Student: The target is a nuclear transport factor 2 family protein from Pseudomonas.

Target sequence: MNTTEQIESTIRALENKRYDAVMNKNLEELAKLAHPKLSYAHSSGGVDTLEEYLQKINTGFYVYKKIEHPIDSFTILNNIVLVRGEMNGEIIVGGEKKTLKNKTLTVWVYIAEEWRFLSYQPTPTIRMPFIS

Starting minibinder: QESPFTDSEYVKAIKKLQAEGTPESQENYKKLIKQLVRRREAKVDGKPPPATPENAAILAEDDRIVAEALQ

Structure prediction before any mutation:
């Protein structure tokens, strides 16, 4: 039942769901998918809790327009899956349009009989001067 | 303590209150987001919040806010 292939298929579907949820401002789905201790990092260096992330999506401080999010690899260790991939597209942050090109790490944890979105960390890949 | 409202009803109330834009509605949708997160914590931990008078009052007020927003 829980073969490597089955876990990867499940996590791929959940990744699609979490990106669809943020693009459609589906707070219910995002809250359902997330672990309550979510740590969501941004390319800017800021880190949101689940409460902060939901609030910023709800108010339109973050707007996700069109995001491509291919998966490069999975690392499965017991009840944890590390997803390496990309997050590329256009967003709005605080009313400013931004183009994202990121390599990403996403962490899913199996707890209380569900896979839950625990952590997200981007690394920008845009060829521009570093911002200190 | 169990709320008579679903997560979907909480979210509907949150969106309606945020759109209203009054100082009270802005305070209230933030309360409901906090409660939505607490509902997820209870499910993940398998433990409801402690049954204190303070927690009961918070839940009752949040449920009242949802009820009024959805009318």
């Amino acid at each position: 039942m829980n073969t490597t292939e089955q876990i990867e298929s499940t996590i791929r579907a959940l990744e699609n769901k979490r990106y669809d949820a943020v693009m459609n401002k589906n707070l219910e789905e995002l809250a359902k998918l997330a672990h309550p201790k979510l740590s969501y990092a941004h390319s800017s260096g800021g880190v949101d809790t689940l409460e902060e992330y939901l609030q910023k999506i709800n108010t339109g401080f973050y707007v996700y327009k069109k995001i491509e999010h291919p998966i490069d690899s999975f690392t499965i260790l017991n009840n944890i899956v590390l997803v390496r991939g990309e997050m590329n597209g256009e967003i709005i942050v605080g009313g400013e349009k931004k183009t994202l090109k990121n390599k990403t790490l996403t962490v899913w944890v199996y707890i209380a009989e569900e896979w839950r979105f625990l952590s997200y960390q981007p690394t920008p890949t845009i060829r521009m001067p570093f911002i200190s | 303590q169990e709320s008579p409202f679903t997560d979907s009803e909480y979210v509907k109330a949150i969106k309606k209150l945020q759109a209203e834009g009054t100082p009270e509605s802005q305070e209230n949708y933030k309360k409901l987001i906090k409660q939505l997160v607490r509902r997820r914590e209870a499910k993940v931990d398998g433990k409801p919040p402690p049954a204190t008078p303070e927690n009961a009052a918070i839940l009752a007020e949040d449920d009242r806010i949802v009820a009024e927003a959805l009318q």

Every statement about binding here comes from computed structures, with nothing measured.

What does V37F do to the binder?

Tutor: V37, in helix 2, rests against target L50 and E51. The change is expected to reduce affinity sharply. No reliable binding mode emerges, perhaps because the ring overfills a valine-sized space.

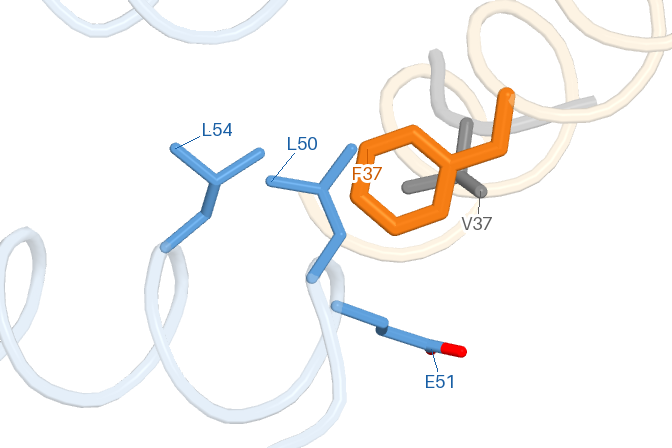
V37F near target L50, E51 and L54, with the old side chain gray, the new orange and target residues blue. Dashes in these pictures mark polar contacts in a single prediction; only those that persist from model to model count as bonds in the text.

Student: What about Q18N/Q26K/Y29E?

Tutor: Q18, in helix 1, contacts target N58 and T59. In helix 2, Y29 leans on target T59, while Q26 has no steady partner. This mutant outperforms in silico and becomes the working design. E29 hydrogen-bonds to target N58, N18 loosens its contacts, and K26 stays free. The new bond may help, but no change is isolated.

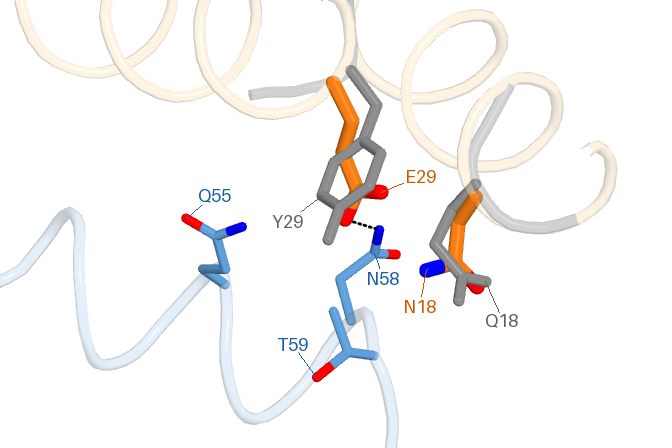
Y29E and Q18N near target Q55, N58 and T59.

Student: And S8A/K30Y/E41R?

Tutor: S8, in helix 1, hydrogen-bonds to target E28; K30 and E41, in helix 2, touch target Q55 and P36 respectively. The predicted effect is negative. Y30 adds contact with target E51 and R41 keeps target P36, but A8 cannot make serine's bond, one possible cost among the three changes.

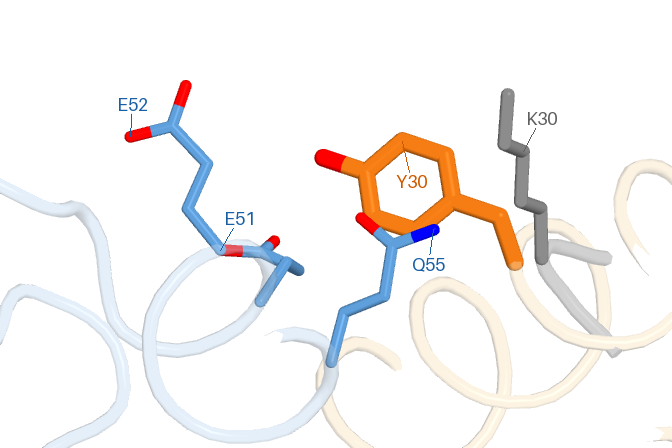
K30Y near target E51, E52 and Q55.

Student: How does I14Y/E29S/V44R fare?

Tutor: I14, in helix 1, grazes target L27 and N58, E29 bonds to target N58, and V44, in helix 2, nestles against target P36, I111 and R116. The mutant is predicted to destabilize the complex severely, leaving its placement uncertain. Arginine beside target R116 could be repelled, though either other change could be responsible.

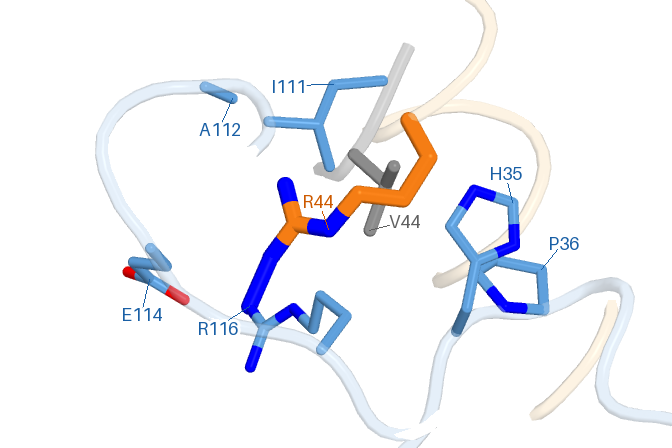
V44R near target H35, P36, I111 and R116.

Student: What happens with R40P?

Tutor: R40, in helix 2, lies against target A31 and K32, near the similarly charged target R116. Proline is predicted to be strongly deleterious. The binder finds no dependable position, probably because proline lacks a backbone NH and disrupts the helix.

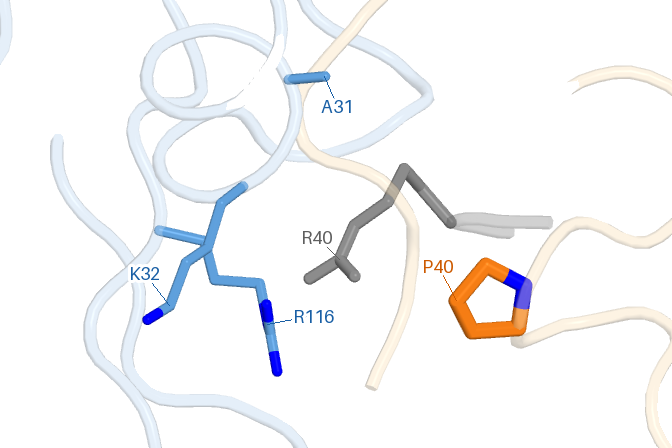
R40P overlaid on the earlier pose, near target A31, K32 and R116.

Student: And E29K alone?

Tutor: E29 hydrogen-bonds to target N58. The mutant underperforms badly in silico, with no trustworthy complex. Lysine reverses the charge and cannot accept a hydrogen bond, which suggests glutamate's chemistry matters here.

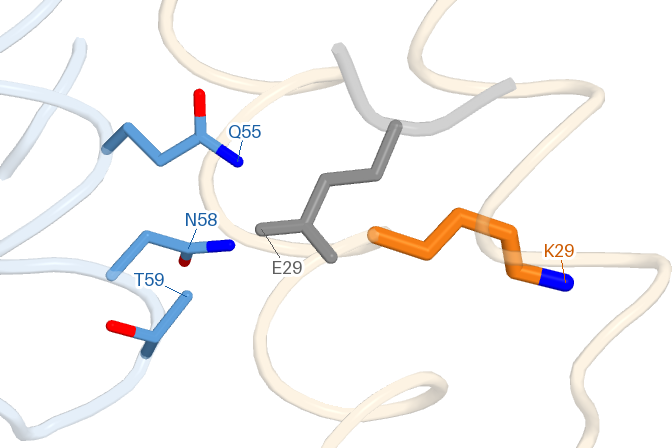
E29K overlaid on the earlier pose, near target Q55, N58 and T59.

Student: What does I33R do?

Tutor: I33, in helix 2, sits against target E51 and Q55. The predicted effect is strongly negative, and the binding mode is unresolved. Despite the nearby acid, this spot may need compact nonpolar bulk more than a long, charged chain.

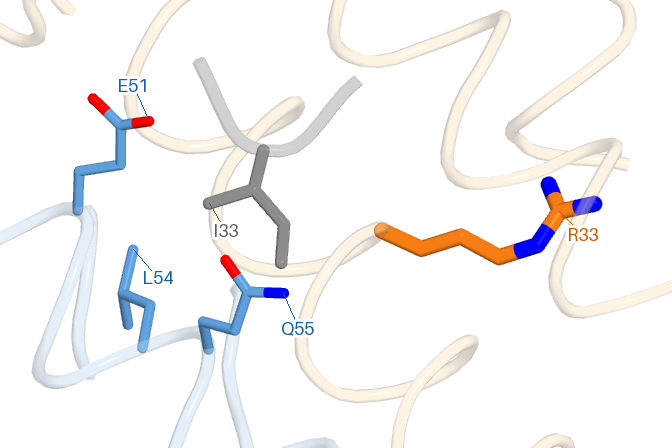
I33R overlaid on the earlier pose, near target E51, L54 and Q55.

Student: How about K15M/I33A/K43A?

Tutor: K15, in helix 1, bonds to the backbone of target K25, I33 meets target E51 and Q55, and K43, in helix 2, brushes target A112. Together the changes are expected to reduce affinity greatly, and no convincing complex forms. Methionine cannot donate lysine's bond and alanine offers less surface, but the causes cannot be separated.

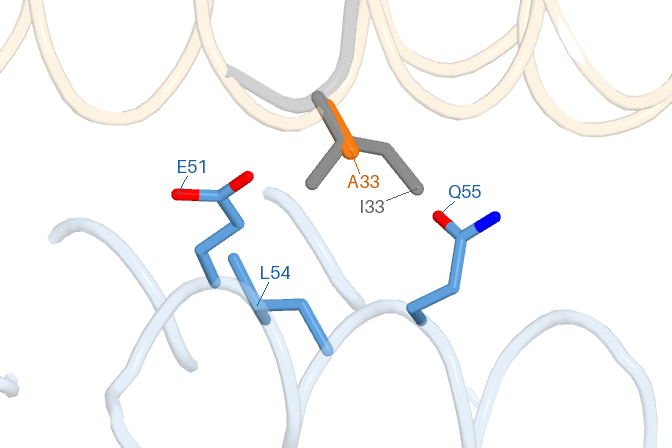
I33A near target E51, L54 and Q55.

Student: What does V37F do in this working design?

Tutor: V37 still contacts target L50 and E51. Phenylalanine is again predicted to be highly deleterious. The binder's position is unclear on both backgrounds, supporting a size limit here.

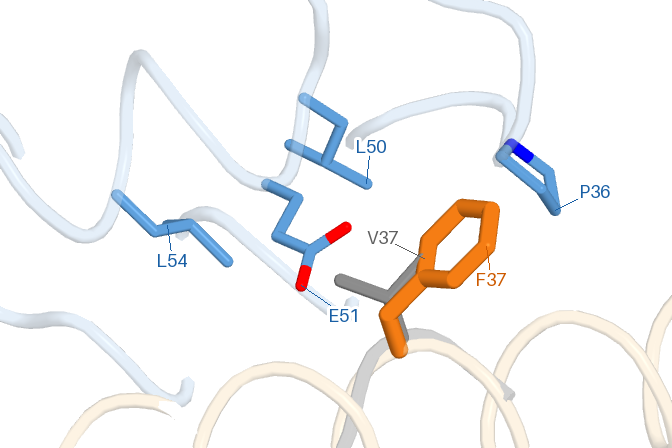
V37F near target P36, L50, E51 and L54.

Student: And E41Q?

Tutor: E41 rests on target P36, in a loop. The change is predicted to stabilize the complex and joins the working design. Q41 keeps the same contact, so contacts do not explain the gain; a neutral amide may be easier to shield from water than an acid.

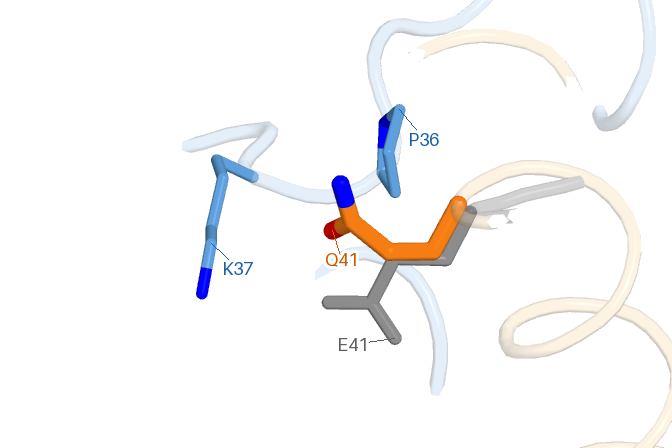
E41Q near target P36 and K37.

Student: What about R40Y?

Tutor: R40 now bonds to the backbone of target A31 and touches target A31 and P36, still near target R116. Tyrosine is expected to reduce affinity. It lies against target A31 and K32, but the bond disappears, as does binder L36's contact with target A31. Those losses may outweigh any relief from repulsion.

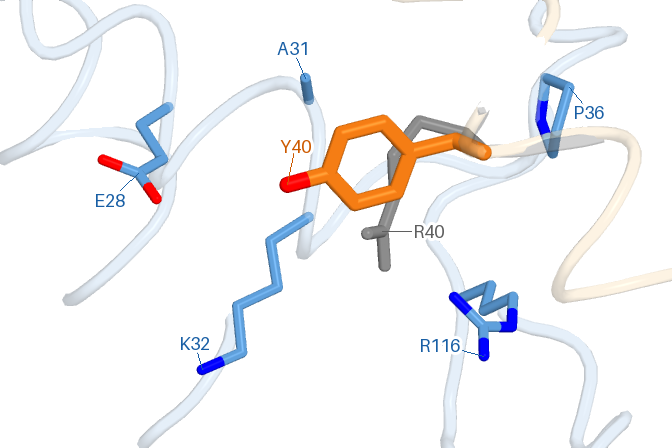
R40Y near target A31, K32, P36 and R116.

Student: How does I14N fare?

Tutor: I14 only skims target L27 and N58. The mutant underperforms in silico. N14 gains a hydrogen bond to target N58, but binder K15 loses its bond to target K25, and binder I33 leaves target E51. The binder seems to shift at the expense of existing contacts.

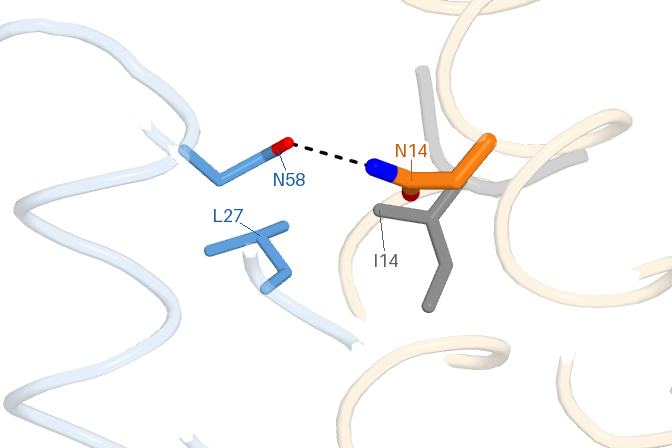
I14N near target L27 and N58.

Student: And K43G?

Tutor: K43 makes only glancing contact with target A112. Glycine is predicted to destabilize the complex substantially. That light touch remains, but binder S8 loses its bond to target E28, and binder V44 parts from target R116. Glycine's flexibility may loosen the helix that positions V44.

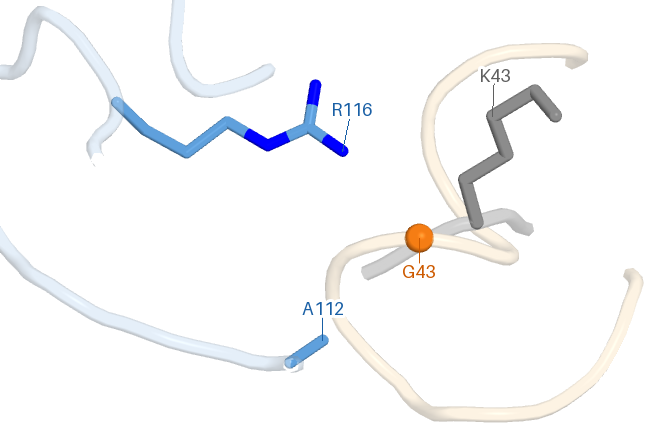
K43G near target A112 and R116.

Student: What does N18K do?

Tutor: N18 lightly touches target N58 and T59. The predicted effect is very negative. K18 bonds to both the side chain and backbone of target N58, and new contacts appear elsewhere. However, binder K15, I33 and V44 lose target K25, E51 and I111 respectively, so the longer chain may pull the interface out of alignment.

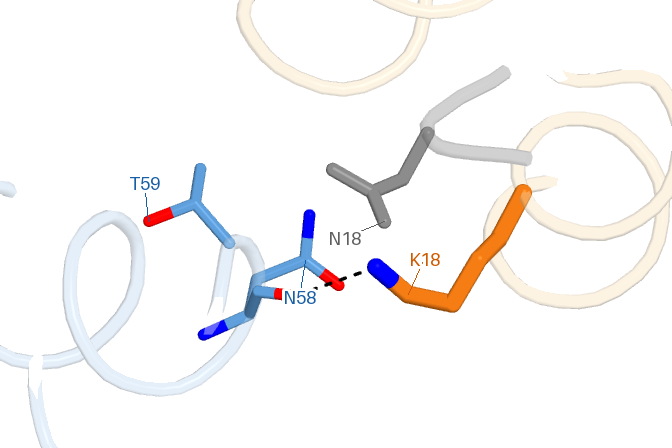
N18K near target N58 and T59.

Student: How about L36I?

Tutor: L36, in helix 2, lies against target A31. The change is predicted to be neutral and is not kept. I36 just grazes target A31 and L54, suggesting that a snug fit here is dispensable.

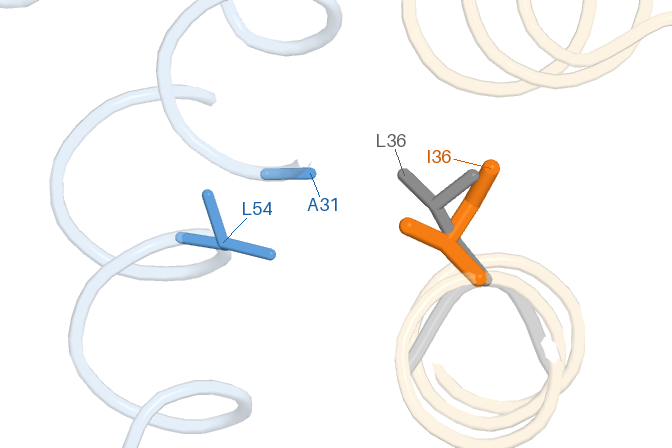
L36I near target A31 and L54.

Student: And V44I?

Tutor: V44 contacts target P36, I111 and R116. Expected affinity is about the same, so valine stays. Isoleucine keeps those partners and adds target H35; the site apparently accepts an extra carbon without rewarding it.

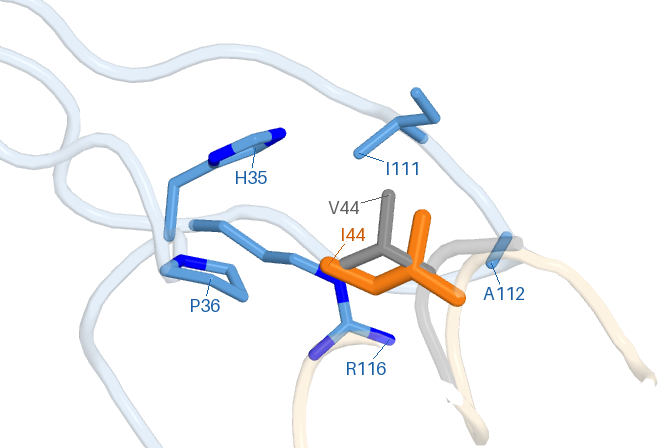
V44I near target H35, P36, I111 and R116.

Student: What happens with L36V?

Tutor: L36 touches target A31. The mutant performs comparably in silico, and leucine remains. V36 scarcely reaches target A31, which again suggests tolerance for branched nonpolar residues.

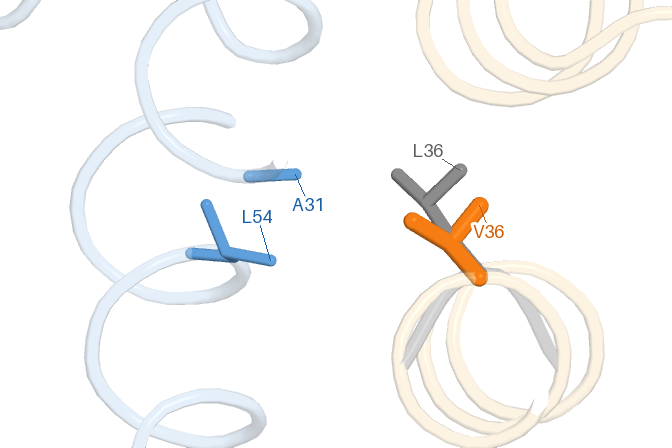
L36V near target A31 and L54.

Student: And R40Q?

Tutor: R40 bonds to the backbone of target A31 and contacts target A31 and P36, with its charge near target R116. Glutamine is predicted to be beneficial and enters the working design. Q40 lies against target A31 and K32 and hydrogen-bonds to target R116, while binder D7 comes against target E28 despite their matching charges. Tyrosine also removed the charge, so the gain probably involves glutamine's fit and its bond to a formerly repulsive neighbor.

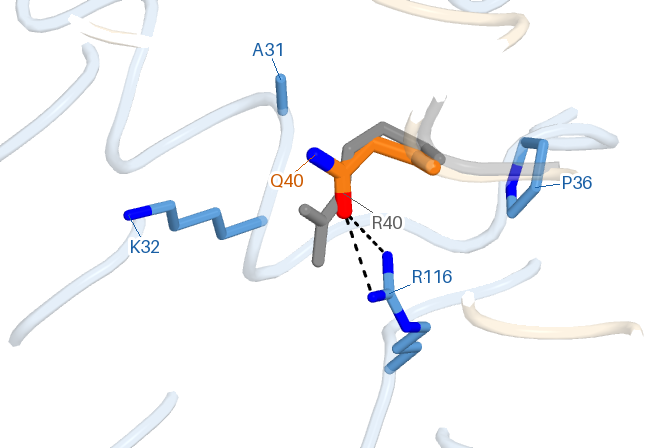
R40Q near target A31, K32, P36 and R116.

Student: Which design is best overall?

Tutor: The one carrying Q18N/Q26K/Y29E/R40Q/E41Q. It far outperforms the start in silico, with a confidently predicted interface.

Final sequence: QESPFTDSEYVKAIKKLNAEGTPESKENEKKLIKQLVRRQQAKVDGKPPPATPENAAILAEDDRIVAEALQ

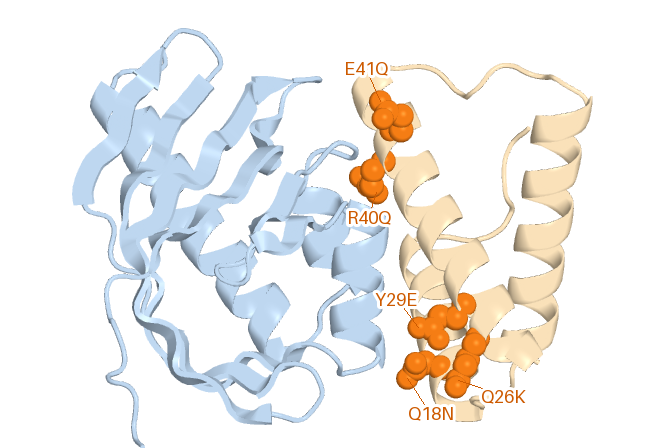
The final complex, target pale blue and binder pale orange, with side chains that differ from the start as orange spheres.

Student: What does this target want from a binder?

Tutor: The predictions favor compact nonpolar side chains along helix 2: I33 against target E51, L54 and Q55, V37 against target P36, L50 and E51, and valine or isoleucine at 44 against target H35, P36, I111 and R116. Binder position 36 accepts leucine, isoleucine or valine.

Among polar residues, they favor glutamate at 29 for target N58 and neutral glutamines at 40 and 41 for target R116 and P36. Binder K43 ends up in a salt bridge with target E114. In helix 1, S8 and K15 bond to target E28 and K25, and V11 rests on target L27 and E28, though none of these three is changed alone.

The predictions argue against aromatic rings at binder positions 37 and 40, arginine at 33, lysine at 18 or 29, asparagine at 14, and the helix breakers proline at 40 and glycine at 43. A new hydrogen bond appears to help only when the rest of the interface stays in place.